The binder covered a surface of bacterial ribosome-binding factor A made up of β-strands, the helices flanking them and several loops. It was an 81-residue minibinder that met this surface with its second and third helices.

Target sequence: MRRVDEAVRQVIGDAVAGDLKDPRVGFVTVTDVRTSADLRQSRVYVSVLGRSGRPSNQAERETTLEGLRSAHGFLQGRLAGELRLKRTPTLEFLYDETTDRALRVDELIAQEEPS

Starting binder sequence: MEKEIRRLEREFDRAIKEFNRQVKEYAKRGTEESERVIRLLSLILEDIQKKVKYAQGDPELLLDILQGAVANTKLLIRALQ

In silico complex, binder last:
């Protein structure tokens, strides 16, 4: 199952980086994939960075997730074409909240908001 | 445009080298948390590099992507300091 997760991560990551031209989707990285054993669903976790070198805010994250969800058919089609799985999973896009701690998002926001 | 792209490409290369240097220093912490942070930020930088690669051949897109790539790589560096 980990082989499927890594394969999905690479295909979706490449498609998002190279082929998806939706302006709602900026600097997005697929950081983890968890595919169900029956291959019906893949949970695709993403990090979202802003365009100005600042951590993304909640609105930017939701806009990005909406863009990814609207591209579901395109992204699922890429999986079907590249991986030859017995079943092509549906994709659920989720924000990877561990990136907030790694980037120290709360510390950066506190520096910008005067008390 | 081509001069600004070349300048940003050099700046991005320098930022990648600085990121790698900061990873080596950060790794000295030797904890599971520090290793997890390194893996996550390195994956993000790899993806930033892919976005720059895929923007080749479109100078207006490349300029926009490089500006963001430099800025976001510096954000990753700061997270390691």
């Amino acid at each position: 199952m980990r082989r499927v997760d890594e394969a999905v991560r690479q295909v979706i990551g490449d498609a998002v980086a190279g082929d998806l031209k939706d302006p709602r989707v900026g600097f997005v990285t697929v950081t983890d994939v968890r595919t169900s054993a029956d291959l019906r669903q893949s949970r695709v976790y993403v990090s979202v960075l802003g365009r100005s070198g600042r951590p993304s805010n909640q609105a930017e994250r939701e806009t990005t997730l909406e863009g990814l969800r609207s591209a579901h058919g395109f992204l699922q089609g890429r999986l079907a074409g590249e991986l030859r799985l017995k079943r092509t999973p549906t994709l659920e896009f989720l924000y990877d909240e561990t990136t907030d701690r790694a980037l120290r998002v709360d510390e950066l926001i506190a520096q910008e908001e005067p008390s | 445009m081509e001069k600004e792209i070349r300048r940003l490409e050099r700046e991005f290369d320098r930022a990648i080298k600085e990121f790698n240097r900061q990873v080596k220093e950060y790794a000295k912490r030797g904890t599971e948390e520090s290793e997890r942070v390194i893996r996550l930020l390195s994956l993000i930088l790899e993806d930033i590099q892919k976005k720059v690669k895929y923007a080749q051949g479109d100078p207006e897109l490349l300029l926009d992507i490089l500006q963001g790539a430099v800025a976001n790589t510096k954000l990753l560096i700061r997270a390691l300091q």

Initially, binder helix 2 lay along target strand residues F27, T29 and T31 and reached the target helix bearing D14 and A17. Binder helix 3 covered target F27, L49, the G50–P55 loop and the region around L103. All structures and binding outcomes described here came from computational prediction, and none was measured. Each mutant was made from the running best, at first the starting design, and compared with it.

## Mutant 1: A79D

Predicted binding for A79D was far weaker than for the running best. Binder A79, in helix 3, had rested against target L103. Aspartate kept that contact, but the backbone hydrogen bond from binder R78 to target R104 disappeared and packing along helix 2 shifted. A larger, charged group was probably hard to accommodate beside the nonpolar leucine. Alanine was retained.

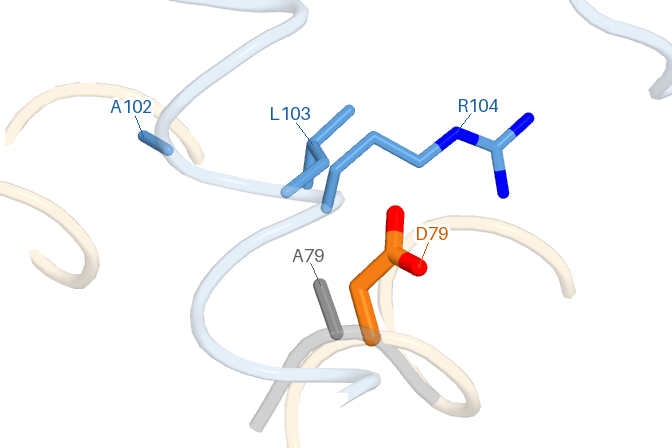
A79D is shown with the old side chain in gray, the new one in orange and target A102, L103 and R104 in blue. These views use one predicted model apiece and draw its polar contacts as dashes; only those that persist from model to model count as bonds in the text.

## Mutant 2: Q81I

In the Q81I mutant, modelled recognition of the target was intact. The binder's terminal glutamine had only grazed target R104, and isoleucine found no lasting partner, suggesting that this side chain contributed little. The substitution was not carried forward.

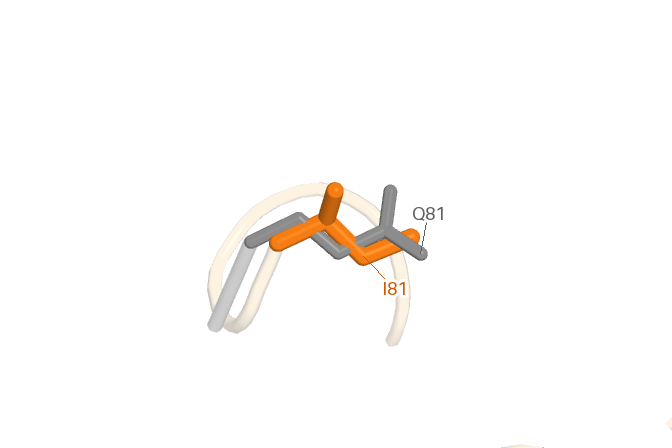
Q81I is shown with no target residue near enough to be drawn.

## Mutant 3: D47I

Against the running best, the computed outcome for D47I was a large loss. Binder D47, in helix 2, had both packed against target T29 and hydrogen-bonded to it. Isoleucine preserved only the packing, and binder L75 lost touch with target G53 and R54. A branched hydrocarbon apparently made a poor partner for this polar part of the strand, and it was discarded.

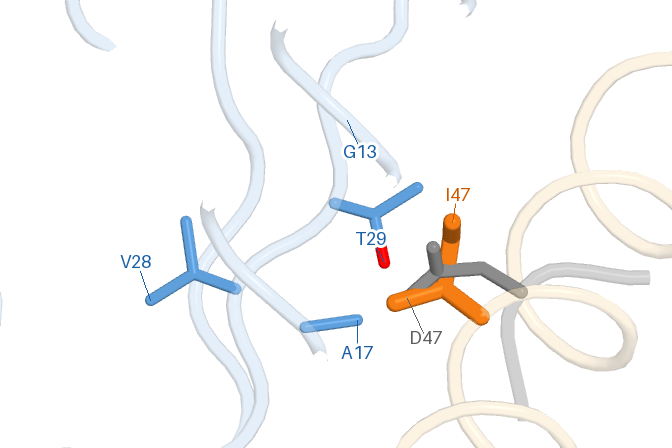
D47I is shown with target G13, A17, V28 and T29.

## Mutant 4: I65R

I65R and the running best were about equivalent in predicted binding. Binder I65, in helix 3, had leaned on target F27, whereas arginine scarcely reached the ring. That contact seemed dispensable, perhaps because binder I48 and K51 also covered the ring. Isoleucine stayed.

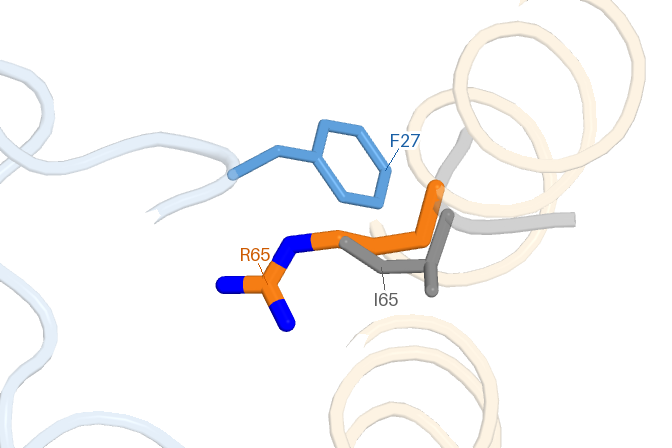
I65R is shown with target F27.

## Mutant 5: I48Y, L61Y, G68V, A79Q

With I48Y, L61Y, G68V and A79Q together, modelled recognition was poorer. In helix 2, binder Y48 kept target F27 and added L49. In helix 3, Y61 remained out of contact, V68 met target F27 and R51, and Q79 touched target L103 while its backbone bonded to R104. Binder R78, however, lost target L108 and Q111. The added bulk may have displaced existing contacts, but no single substitution could be blamed. The set was dropped.

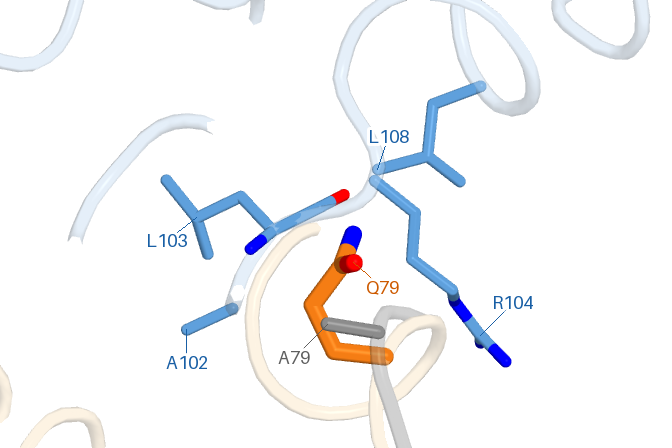
A79Q is shown with target A102, L103, R104 and L108.

## Mutant 6: D47S

The predicted outcome for D47S, relative to the running best, was a gain. Serine preserved the packing and hydrogen bond that aspartate had made with target T29, and added a hydrogen bond to the backbone of target V28. Its small hydroxyl side chain plausibly fitted close to the strand while offering the polar pairing that isoleucine could not. This mutant became the running best.

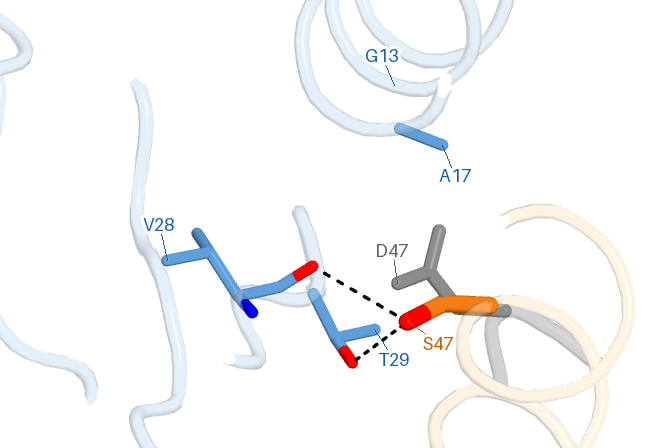
D47S is shown with target G13, A17, V28 and T29.

## Mutant 7: N72D

N72D was predicted to bind more weakly than the running best. This helix 3 position stayed against target L49, but its hydrogen bond moved from the backbone of target G50 to that of G53. Binder R78 lost its backbone bond to target R104, although binder E46 gained a salt bridge with target R9. Unlike asparagine, a charged aspartate side chain can only accept hydrogen bonds, which may have altered its fit to the loop. The mutant was set aside.

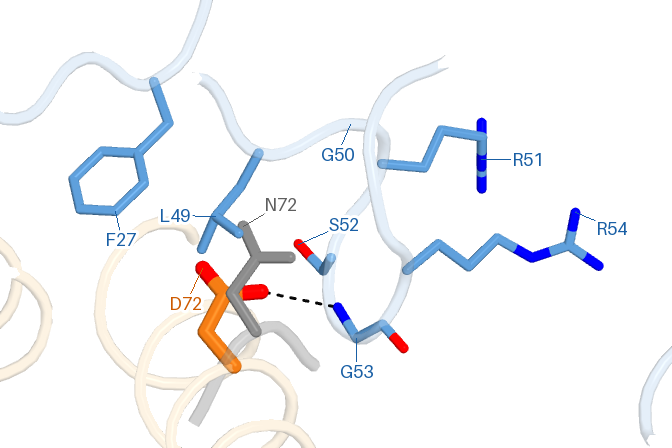
N72D is shown with target F27, L49 and G50 through R54.

## Mutant 8: D64K

In the D64K mutant, computed recognition was essentially unchanged. Binder D64, in helix 3, had formed a salt bridge with target R51, which lysine merely brushed. Tolerance of a charge reversal suggested that this ion pair was worth little, as is common where water competes for charged groups. The substitution was not kept.

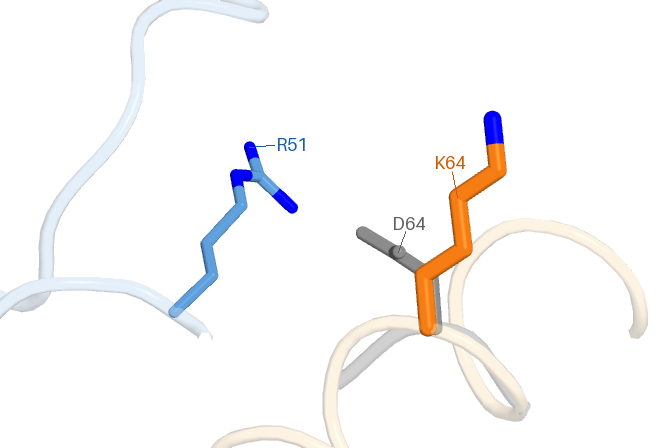
D64K is shown with target R51.

## Mutant 9: R78Y

Compared with the running best, R78Y was a wash in predicted binding. Binder R78, late in helix 3, had made a backbone hydrogen bond to target R104 while placing two positive charges close together. Tyrosine removed that pairing of like charges, hydrogen-bonded to target R104 and Q111, and lay against R104 and L108. Binder L41 lost target L103, possibly offsetting these additions. Arginine remained.

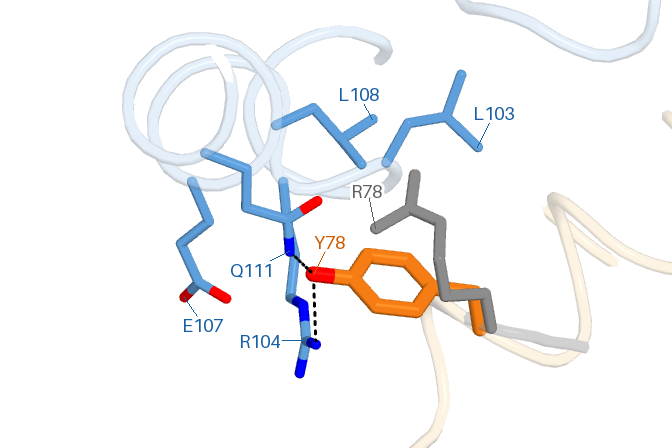
R78Y is shown with target L103, R104, E107, L108 and Q111.

## Mutant 10: R36Y, A69I, N72E, L75W

The combination of R36Y, A69I, N72E and L75W gave far weaker predicted binding than the running best. Beforehand, binder R36 and A69 had made little or no contact, whereas N72 and L75 had both engaged the target's G50–P55 loop. The mutant could not be placed reliably on the target, leaving its contacts unknown. Crowding at the loop was one possibility, but the substitutions were not separated, and none was kept.

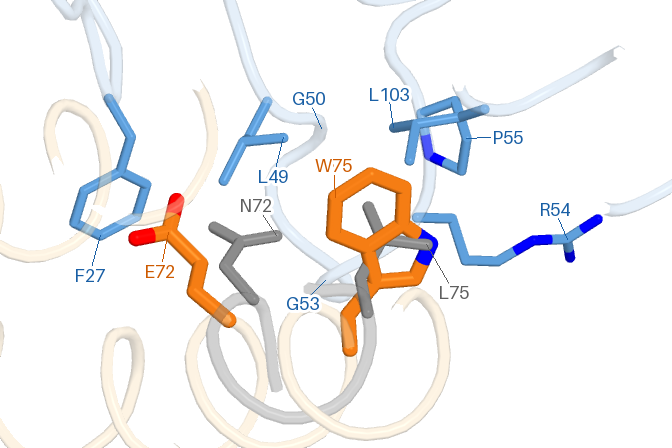
L75W and N72E are shown with target F27, L49, G50, G53, R54, P55 and L103.

## Mutant 11: L40M, S47E, A69I, A79L

In the mutant carrying L40M, S47E, A69I and A79L, modelled recognition was much poorer. The original binder residues had, respectively, touched target T31, bonded to V28 and T29, skimmed F27 and rested on L103. No trustworthy bound arrangement emerged, so new contacts could not explain the result. Enlarging the small binder residues at 47 and 79 was a plausible but unproven cause. The set was rejected.

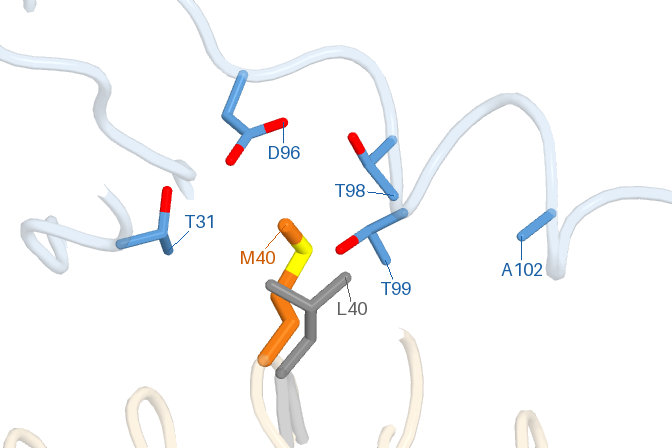
L40M is shown with target T31, D96, T98, T99 and A102.

## Mutant 12: A79L

For A79L alone, the computed outcome against the running best was a large loss. Leucine reached target L103 and E107, but binder V37 lost target A102, binder L75 lost target L103, and the backbone bond from binder R78 to target R104 broke. Since charged aspartate and nonpolar leucine both fared badly, size was the likeliest shared problem: a larger residue may have wedged the surfaces apart. Alanine was again retained.

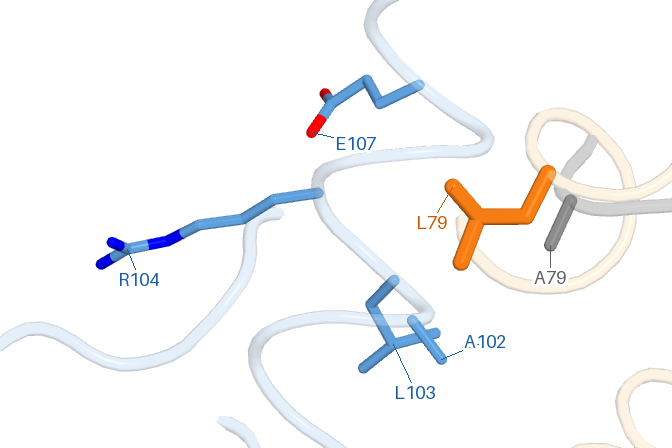
A79L is shown with target A102, L103, R104 and E107.

## Mutant 13: S47T

S47T was weaker than the running best in predicted binding. Threonine maintained the contacts with target T29 but lacked the bond to the V28 backbone, and binder L75 came away from target R54, P55 and L103. A hydroxyl alone thus seemed insufficient. Like isoleucine, threonine branches next to the backbone, which may have hindered a close approach to the strand. Serine stayed.

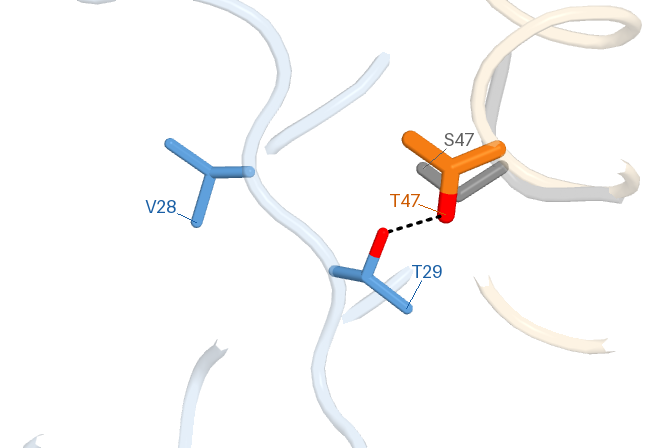
S47T is shown with target V28 and T29.

## Mutant 14: K51Y

In the K51Y mutant, predicted recognition of the target was better. Binder K51, in helix 2, had lain against target F27. Tyrosine kept that contact, added target A17 and hydrogen-bonded to the V28 backbone. Along the same helix, binder L40, E46 and K50 gained contacts with target A102, R9 and Q10, respectively. The ring probably suited the nonpolar patch while presenting its hydroxyl to the strand. K51Y joined D47S in the running best.

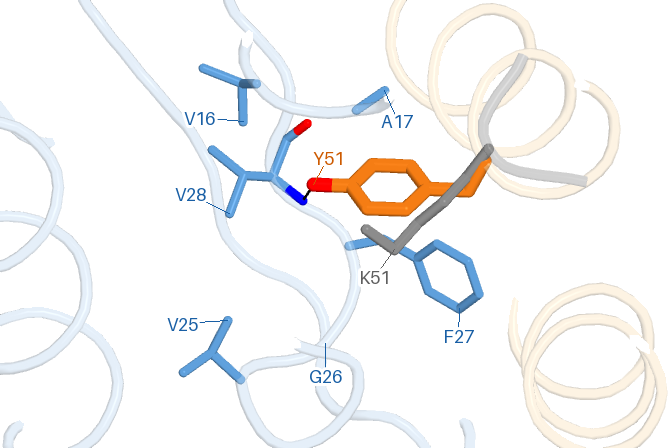
K51Y is shown with target V16, A17 and V25 through V28.

## Mutant 15: G68L

With the running best as reference, the modelled outcome for G68L was a loss. Binder G68, in helix 3, had hardly met target F27 and R51, and leucine pressed against both. However, the salt bridges from binder E46 and D64 to target R9 and R51 vanished, as did a backbone bond from binder Y54 to target K21. Filling this gap may have shifted the binder's seating. Glycine was kept.

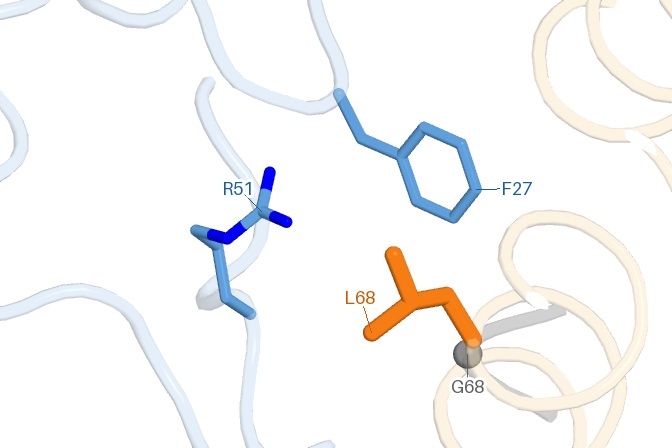
G68L is shown with target F27 and R51.

## Mutant 16: I44M, D64E, A71K, N72D

Together, I44M, D64E, A71K and N72D gave stronger predicted binding than the running best. In helix 2, binder M44 kept target T29 and L49 and extended to T99. In helix 3, E64 gave up the salt bridge with target R51, while K71 settled against target S52, which alanine had only brushed. Binder D72 exchanged the hydrogen bond to target G50 for bonds to the backbone of R51, S52 and G53.

Backbone amides in a loop can cradle a carboxylate, yet N72D alone had been unfavorable in an earlier design. Any benefit from it presumably depended on its companions or on K51Y, and no substitution could be credited individually. All four were carried forward.

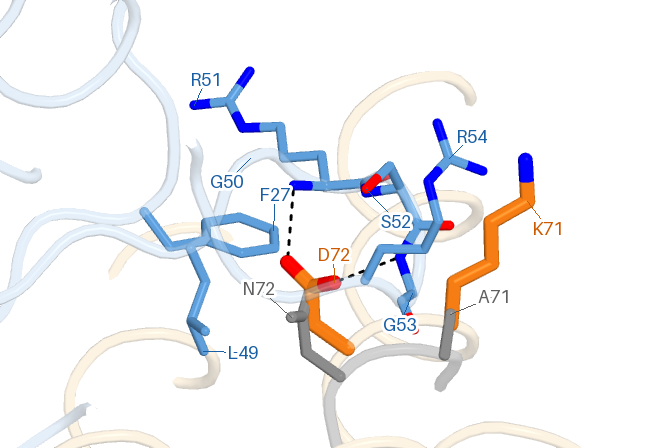
N72D and A71K are shown with target F27, L49 and G50 through R54.

## Mutant 17: Y51I

In the Y51I mutant, computed recognition was far poorer. Isoleucine still touched target A17 and F27 but could not hydrogen-bond to the V28 backbone, and binder D72 lost its bond to target S52. Nonpolar contact alone appeared inadequate here, although the roles of the ring and the hydroxyl were not distinguished. Tyrosine was retained.

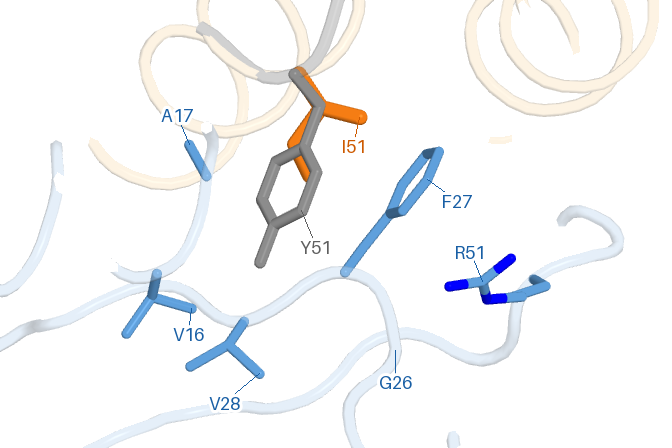
Y51I is shown with target V16, A17, G26, F27, V28 and R51.

## Final design and target preferences

The overall best was mutant 16, which carried I44M, D47S, K51Y, D64E, A71K and N72D. Its predicted binding was far better than that of the starting design, and its interface was modelled with confidence.

Final binder sequence: MEKEIRRLEREFDRAIKEFNRQVKEYAKRGTEESERVIRLLSLMLESIQKYVKYAQGDPELLLEILQGAVKDTKLLIRALQ

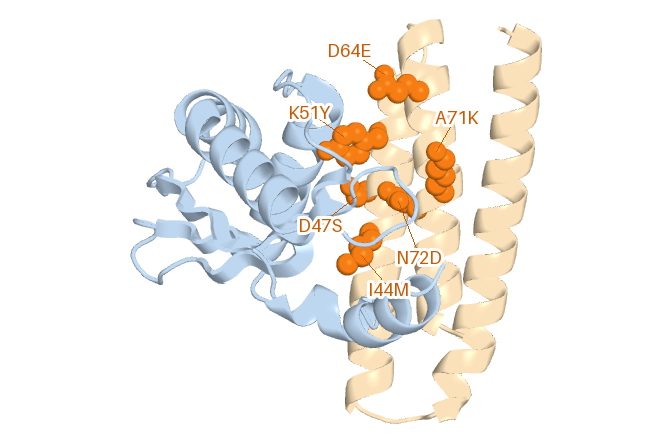
The whole final complex is shown with the target in pale blue, the binder in pale orange and side chains that differ from the start as orange spheres.

The predictions favored a helix 2 that hydrogen-bonded to the backbone of target V28, using a small serine at binder position 47 and a tyrosine at 51 that also covered target A17 and F27. Nonpolar binder residues at 37, 40, 41, 43, 44 and 48 supplied the surrounding packing, and binder E46 and K50 paired with target R9 and D14, though none of these was varied alone. On helix 3, the favored design placed L75 against the target loop and a small alanine at 79 against target L103. Aspartate at binder position 72 was favored only in combination.

The predictions disfavored branched side chains at binder position 47, isoleucine at 51, and added bulk at 68 or 79, while the single substitutions at 64, 65, 78 and 81 made little difference. Overall, they favored a close fit with hydrogen bonds to the target backbone over larger side chains that gained local contacts at the expense of others.